The target was a probable thymidylate kinase.

Target sequence: MKGKFILFEGIDSSGKKTQANLLAERLRKIGKKVEIIRFPTYKKTPLGILVAKYLKGDFGSKEEITPEIGSLFYSLDRHQFQKEIKEKLEAGINVIADRYTASNIFQAAKLEGEKRFEIWEWIKDIDRRLPQPDATIVLNVPTKISKKLSLEKEQKNVLMRKGEIDIHEADENYQEKVRRTYLDIAEKENWIVINCCKEKEEEFEFITPEKIHDKIFEELKGLDIF

Starting binder sequence: DDDDDDDDDDKFKKKFKDFFKGDFGEPFDKLLKKKKKKKKDDGDGKYTSKDKILDVLEFLAEFVENNPDLIGDEEIVLEKIEALKELLKQR

A model of the two together, with the target as the first chain:
Amino acid sequence: MKGKFILFEGIDSSGKKTQANLLAERLRKIGKKVEIIRFPTYKKTPLGILVAKYLKGDFGSKEEITPEIGSLFYSLDRHQFQKEIKEKLEAGINVIADRYTASNIFQAAKLEGEKRFEIWEWIKDIDRRLPQPDATIVLNVPTKISKKLSLEKEQKNVLMRKGEIDIHEADENYQEKVRRTYLDIAEKENWIVINCCKEKEEEFEFITPEKIHDKIFEELKGLDIF
Amino acid sequence: DDDDDDDDDDKFKKKFKDFFKGDFGEPFDKLLKKKKKKKKDDGDGKYTSKDKILDVLEFLAEFVENNPDLIGDEEIVLEKIEALKELLKQR
């Protein structure tokens, strides 16, 4: 039987890595073969190096690099693995991606209104022959919570604090545009959206990773994916 | 909890060994330096951000053409790259 391809998406620090690992662990415990892939590949692959150079501004400022050009860098980074992903799926190996083609929503979010969807369609055209996920799961986390988690990650990484700080991490307004664009496109594409926090007394209460995982697995079972 | 220090580095080095042997990151940096120097030597003014972006797009097009096994849809990718280059040249 062909393996299943599951994608985790969301803003920075939305728990994608944690949820990918929990799903992989559960699938392995029930005897399924599973591999995780993470994007961008950054300094690990030829086209990941170009993504890293783009983020450093080596090709120009964000005003000089349009979202279409930015999307191209990220799309090509993913194209490097299209044959490998197809072969694993055909061999009955399940693949879990921590970000994939849908992460170009970060580029779409730089535009406003209906232009976000126009560029999304442009991006999908580039990626049309890539293996498509059997399910796309958007982890919806309020930006103030993701910012708190991002700051905790930054404190653990001393190099990030001393000058390698992610230039996008401080822009809470941009992360909110990305979050809303994920939700708008998820509605159009009929993706799974998981609300990772509960609103309680004008605050957000974070749901435990294990309870979030249970919600995810229930959704996948409801779709006959697992 | 977003720590990704797994050992994927060795896996990727095996998959892309021919690219790293050819100094892939270095040829790209050399390309930009060469293009900047050529424009200066030809006396055509400064190497602008527009010039750099056009050279990057040309590098990507050549990469796509030379690596069809990596690219899932060479024709559409090349078409998009060419369209972007033409829009930039008109400015």
């Amino acid at each position: 039987m062909k393996g299943k391809f599951i994608l985790f998406e969301g803003i920075d620090s939305s728990g994608k890595k944690t949820q990918a690992n929990l799903l992989a662990e559960r699938l392995r415990k029930i005897g399924k073969k599973v591999e995780i892939i993470r994007f961008p590949t950054y300094k690990k692959t030829p086209l990941g190096i170009l993504v890293a150079k783009y983020l450093k501004g080596d090709f120009g400022s964000k005003e000089e690099i349009t979202p279409e050009i930015g999307s191209l860098f990220y799309s090509l980074d993913r194209h490097q693995f299209q044959k490998e992903i197809k072969e694993k799926l055909e061999a009955g190996i399940n693949v879990i991606a921590d970000r994939y083609t849908a992460s170009n929503i970060f580029q779409a979010a730089k535009l406003e209104g209906e232009k976000r969807f126009e560029i999304w369609e442009w991006i999908k055209d580039i990626d049309r022959r890539l293996p498509q996920p059997d399910a796309t799961i958007v982890l919806n986390v309020p930006t103030k919570i993701s910012k708190k988690l991002s700051l905790e990650k930054e404190q653990k990484n001393v190099l990030m604090r001393k000058g390698e700080i992610d230039i996008h991490e401080a822009d809470e307004n941009y992360q909110e545009k990305v979050r809303r664009t994920y939700l708008d496109i998820a509605e159009k594409e009929n993706w799974i959206v998981i609300n990772c926090c509960k609103e309680k007394e004008e605050e957000f209460e974070f749901i435990t990773p294990e309870k979030i995982h249970d919600k995810i697995f229930e959704e996948l079972k409801g779709l006959d994916i697992f | 909890d977003d720590d990704d220090d797994d050992d994927d580095d060795d896996k990727f080095k095996k998959k892309f060994k021919d690219f790293f042997k050819g100094d892939f990151g270095e040829p790209f940096d050399k390309l930009l330096k060469k293009k900047k120097k050529k424009k200066k030597d030809d006396g055509d003014g400064k190497y602008t951000s527009k010039d750099k972006i056009l050279d990057v797009l040309e590098f990507l097009a050549e990469f796509v053409e030379n690596n069809p096994d990596l690219i899932g849809d060479e024709e559409i990718v090349l078409e998009k790259i060419e369209a972007l280059k033409e829009l930039l040249k008109q400015r």

All structures and binding outcomes described here were estimated computationally, and none was measured.

The first candidate carried Asp9→Lys + Ser49→Val, and its predicted engagement with the target remained steady. In the binder's first helix, Asp9 had formed a salt bridge with target Lys44, whereas lysine only grazed target Lys43. In the third helix, valine still rested against target Glu64 but lacked serine's hydrogen bond to it. Neither polar contact appeared essential, and the starting design remained the baseline.

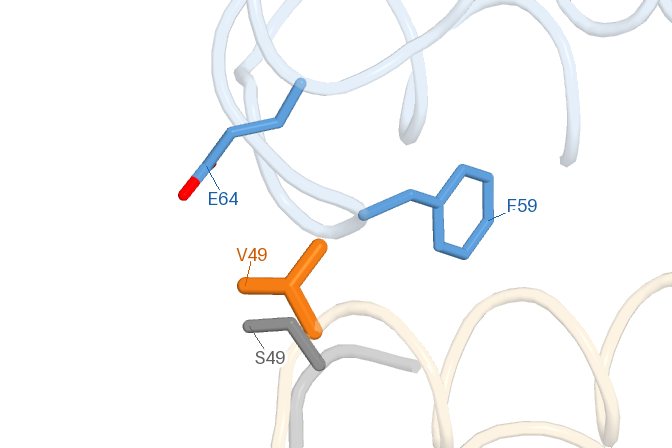
Ser49→Val beside target Phe59 and Glu64, with the old side chain in gray, the new one in orange and target residues in blue. Dashes in these pictures mark polar contacts in a single prediction; the text counts only contacts that most of the models share.

Next came Phe12→Lys + Lys80→Phe, which tended to worsen predicted binding. Phe12, in the first helix, had lain against target Lys44 and Phe81, but lysine found no stable partner. Lys80, in the fourth helix, had packed against target Trp122, Asp125 and Ile126 and paired its charge with Asp125. Phenylalanine instead met target Ser75, Leu76, His79 and Ile126, and the binder adopted a different pose. Either the lost aromatic packing or the lost salt bridge could have been responsible, and both edits were discarded.

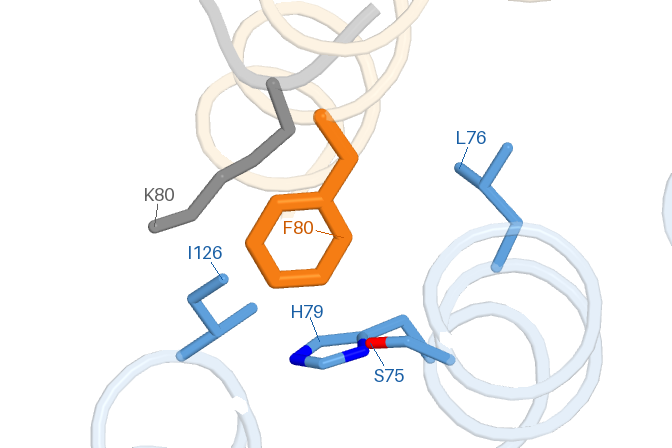
Lys80→Phe with target Ser75, Leu76, His79 and Ile126, the old binder superimposed on the new pose.

Given Asp1→Asn + Lys11→His, the variant was expected to roughly equal the baseline. The binder's first residue only brushed target Lys17 in either form. Histidine gave up Lys11's salt bridge to target Glu35, but also escaped the like charge of target Lys88 and hydrogen-bonded to target Glu84. These effects may have offset each other, and the baseline stood.

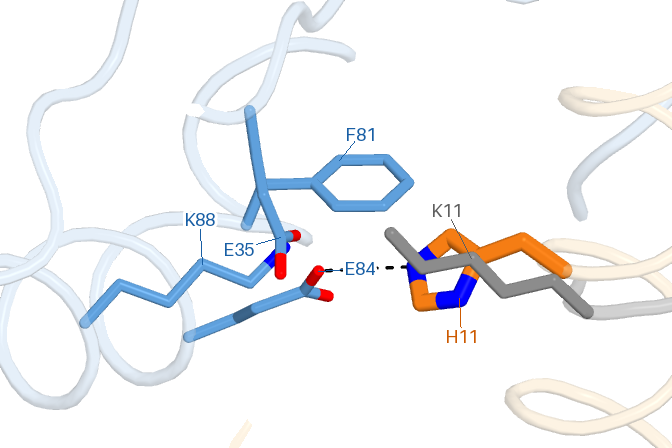
Lys11→His among target Glu35, Phe81, Glu84 and Lys88.

Against the target, Asp9→Glu + Val64→Thr made for an essentially unchanged binder in the predictions. Glutamate retained the negative charge, yet barely reached target Lys44, losing the salt bridge. In the third helix, the more polar threonine gave up valine's packing against target Leu76. Both losses seemed tolerable, but the pair was not adopted.

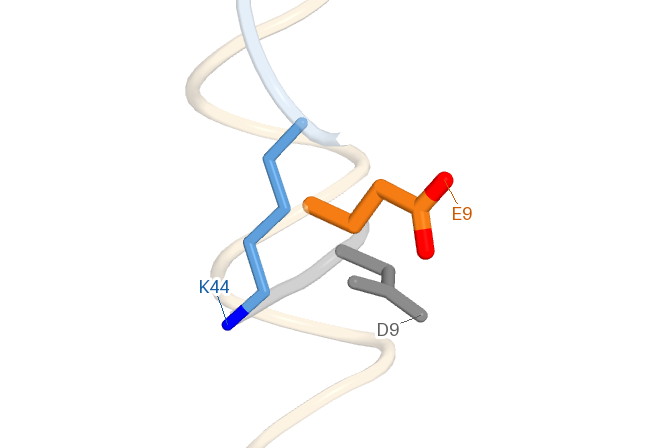
Asp9→Glu near target Lys44.

The combination Phe28→Leu + Asp73→Asn was expected to strengthen the complex. In the second helix, leucine preserved the hydrophobic contact with target Phe59 using a smaller side chain. In the loop before the fourth helix, asparagine exchanged salt bridges with target Arg128 and Arg129 for a hydrogen bond to the backbone of target Asp125, while still lying against Arg129. Binder Leu60 also gained contact with target Leu50. The benefit could not be assigned to either edit alone, and together they became the baseline.

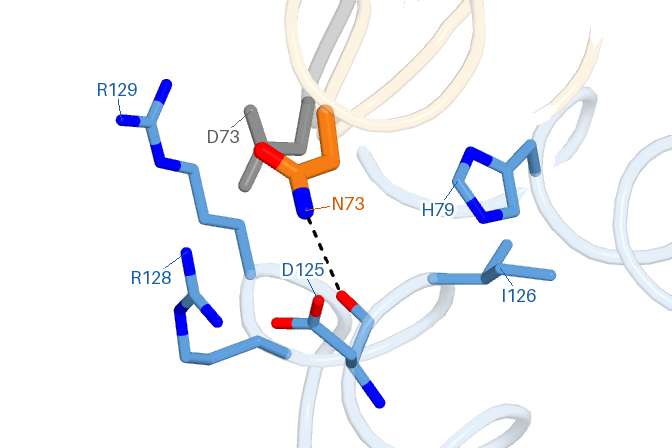
Asp73→Asn with target His79, Asp125, Ile126, Arg128 and Arg129.

Following Lys80→Phe, now made on its own, the modelled complex was far less stable. The ring again lay among target Ser75, Leu76, His79 and Ile126, forfeiting the salt bridge to Asp125 and the packing against Trp122. Nearby, binder Gly72 lost its backbone hydrogen bond to target His79, and binder Ile76 parted from target Asp125. The site probably suited lysine because its flexible chain could cover hydrophobic surface while presenting a positive charge to the aspartate. Lys80 was retained.

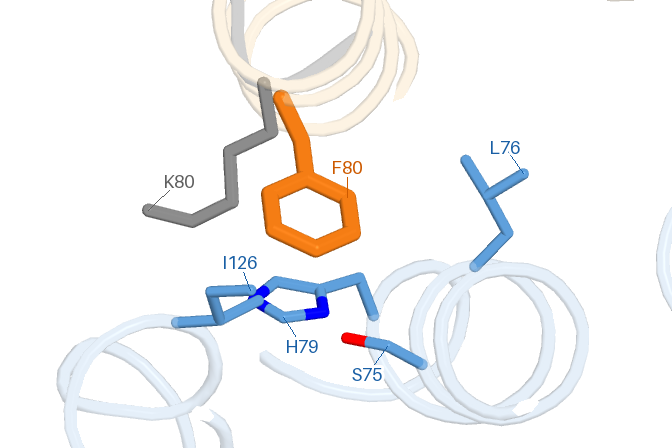
Lys80→Phe against target Ser75, Leu76, His79 and Ile126, with the old binder overlaid on the new pose.

With Leu60→Val + Asn73→Asp, predicted engagement with the target intensified. Leu60, in the third helix, had touched target Leu50, Phe73 and Leu76, whereas the shorter valine reached only Leu50. The restored aspartate recovered its salt bridges to target Arg128 and Arg129, and binder Ile76 regained contact with Arg128. Charge pairing, an easier fit at position 60, or both could have contributed. This candidate became the baseline, differing from the start only by Leu28 and Val60.

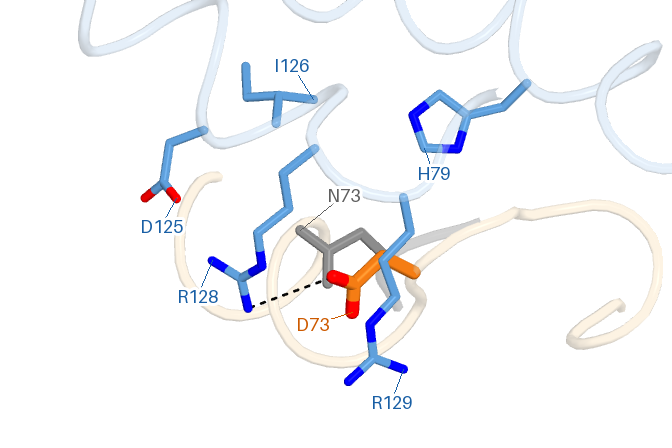
Asn73→Asp alongside target His79, Asp125, Ile126, Arg128 and Arg129.

The next edit was Leu70→Ala, which tended to leave predicted binding alone. This loop leucine had rested on target Gln80, while alanine scarcely touched Gln80 or His79. Binder Ile71 and Asp73 formed new hydrogen bonds with target Gln82, perhaps compensating for the lost packing. The baseline kept leucine.

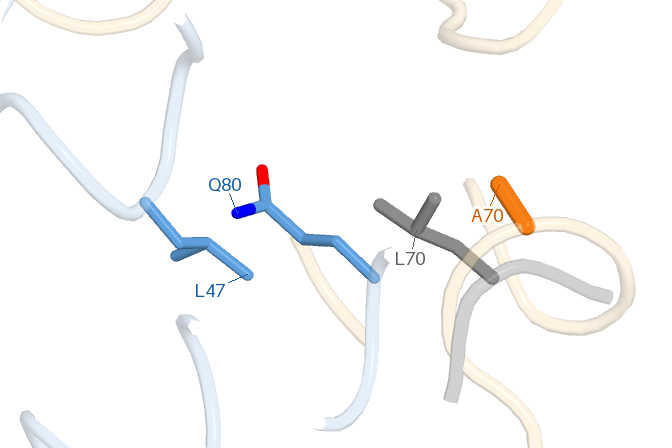
Leu70→Ala near target Leu47 and Gln80.

Given Asp9→Trp, the variant was expected to bind about as well as the baseline. Aspartate by then only grazed target Lys44. The broad indole ring packed against that lysine, but binder Phe12 lost its own contact with it, so one interaction may simply have replaced another. No replacement at position 9 had brought a gain, and Asp9 stayed.

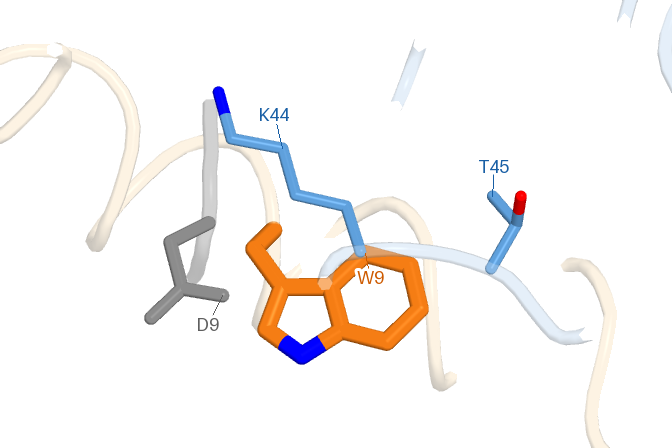
Asp9→Trp beside target Lys44 and Thr45.

In the predictions, Val60→Met made for a worse binder against the target. Valine had touched only target Leu50, while methionine extended to Leu72, Phe73 and Leu76 as well. The wider contact did not itself explain the decline. Possibly the long side chain crowded this hydrophobic patch or paid a price for losing its flexibility, which would be consistent with the earlier gain when valine replaced leucine. Val60 was kept.

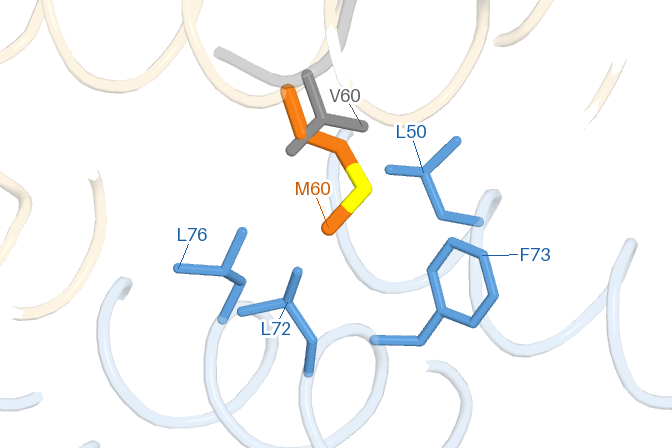
Val60→Met among target Leu50, Leu72, Phe73 and Leu76.

The single edit Ile76→Phe was expected to strengthen the complex. Near the start of the fourth helix, isoleucine had packed against target Asp125 and Arg128; phenylalanine lay against Ile126, Arg128 and Arg129. An aromatic face plausibly suited this surface, since it could both cover isoleucine and stack against arginine. The pose also shifted, moving binder Phe12 from target Lys44 and Thr45 to Glu35 and Ile36, so part of the benefit may have arisen far from the edit. Phe76 entered the baseline.

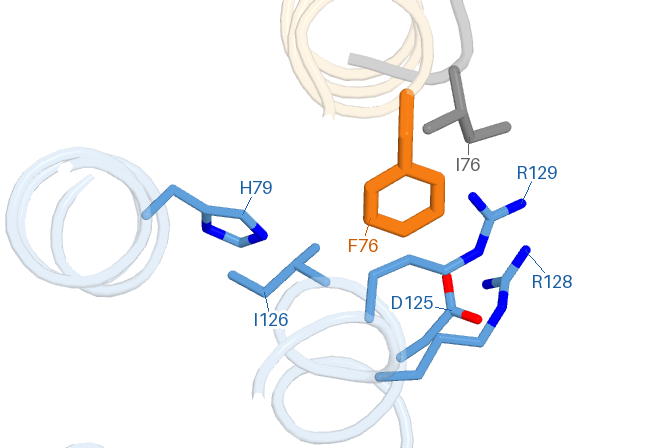
Ile76→Phe with target His79, Asp125, Ile126, Arg128 and Arg129, the old binder superimposed on the new pose.

Following Phe19→Ser + Leu32→Ile, the modelled complex was about equally stable. Phe19, in the loop after the first helix, had covered target Thr45, Pro46 and Ile49, and serine made no lasting contact. In the second helix, isoleucine preserved leucine's packing against target Phe59. Binder Phe20 came to rest on target Pro46 and may have partly replaced the missing ring. Neither edit was carried forward.

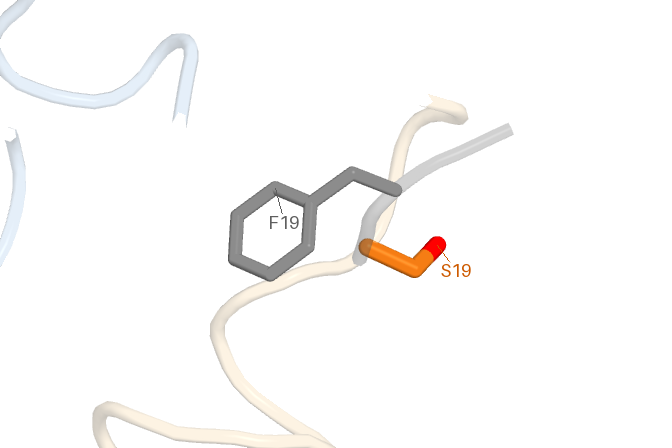
Phe19→Ser, with the old binder overlaid on the new pose and no target residue close enough to draw.

The Phe63→Tyr variant's engagement with the target likely remained steady. Both rings packed against target Pro46 from the third helix, and the added hydroxyl found no hydrogen-bonding partner on the target. The shared ring probably supplied what this site could use, and the baseline was unchanged.

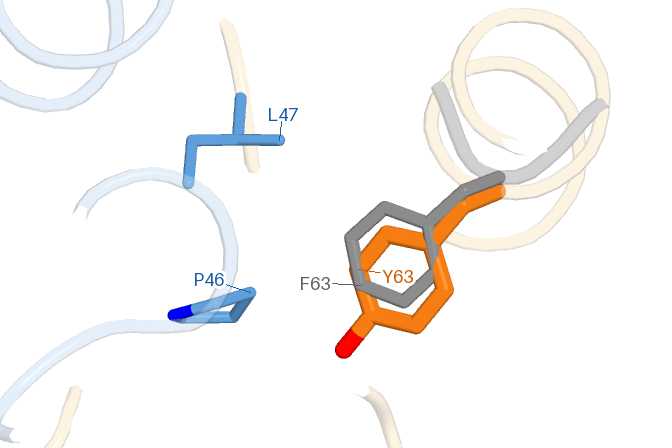
Phe63→Tyr next to target Pro46 and Leu47.

Another candidate carried Lys39→His, which tended to leave predicted binding as it was. Neither side chain at this second-helix position held a contact with the target, so its charge and shape presumably mattered little. The edit was not retained.

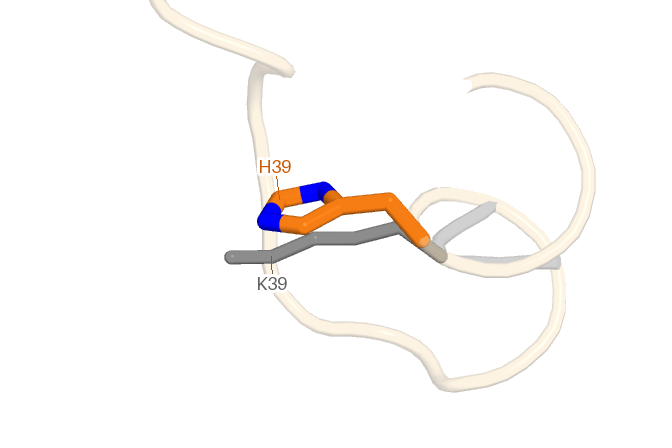
Lys39→His, with no target residue near enough to be drawn.

Given Ala83→Phe, the variant was expected to roughly match the baseline. Alanine, in the fourth helix, had made no stable contact, whereas phenylalanine reached target Trp122. Meanwhile, binder Arg91 lost its salt bridge to target Glu68. The new aromatic contact apparently brought no net benefit, and Ala83 remained.

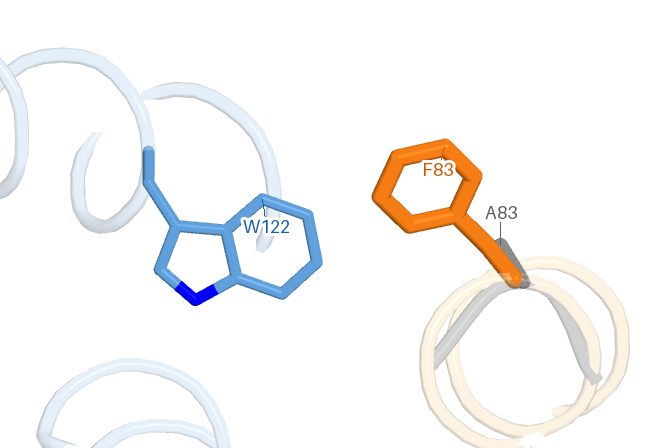
Ala83→Phe beside target Trp122.

The best design overall therefore carried Phe28→Leu + Leu60→Val + Ile76→Phe. It was predicted to bind far better than the starting design, through a confidently modelled interface.

Final binder sequence: DDDDDDDDDDKFKKKFKDFFKGDFGEPLDKLLKKKKKKKKDDGDGKYTSKDKILDVLEFVAEFVENNPDLIGDEEFVLEKIEALKELLKQR

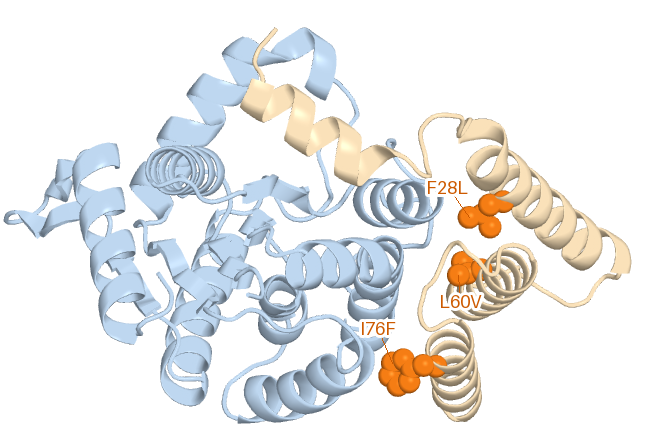
The whole final complex, with the target in pale blue, the binder in pale orange and side chains that differ from the start as orange spheres.

Taken together, the predictions favored a broad hydrophobic interface supported by well-placed charges. Binder Phe12 sat among target Ile36, Ile37, Phe81, Ile85 and Val95, Phe16 and Phe24 surrounded target Pro46, Leu28, Leu32 and Val56 met target Phe59, and Leu84 lay against target Ile69, Leu72 and Trp122, although none of these was tested alone. The clearest preferences were for an aromatic ring at binder position 76 against target Ile126, Arg128 and Arg129, lysine at 80 opposite target Asp125, and compact valine at 60 against target Leu50. Aspartate at 73 complemented the arginines, though its contribution was never isolated. Binder positions 9, 39, 63, 70 and 83 tolerated the substitutions tried without rewarding them. The predictions argued against methionine at 60, phenylalanine at 80, and adding bulk merely to touch more of the target.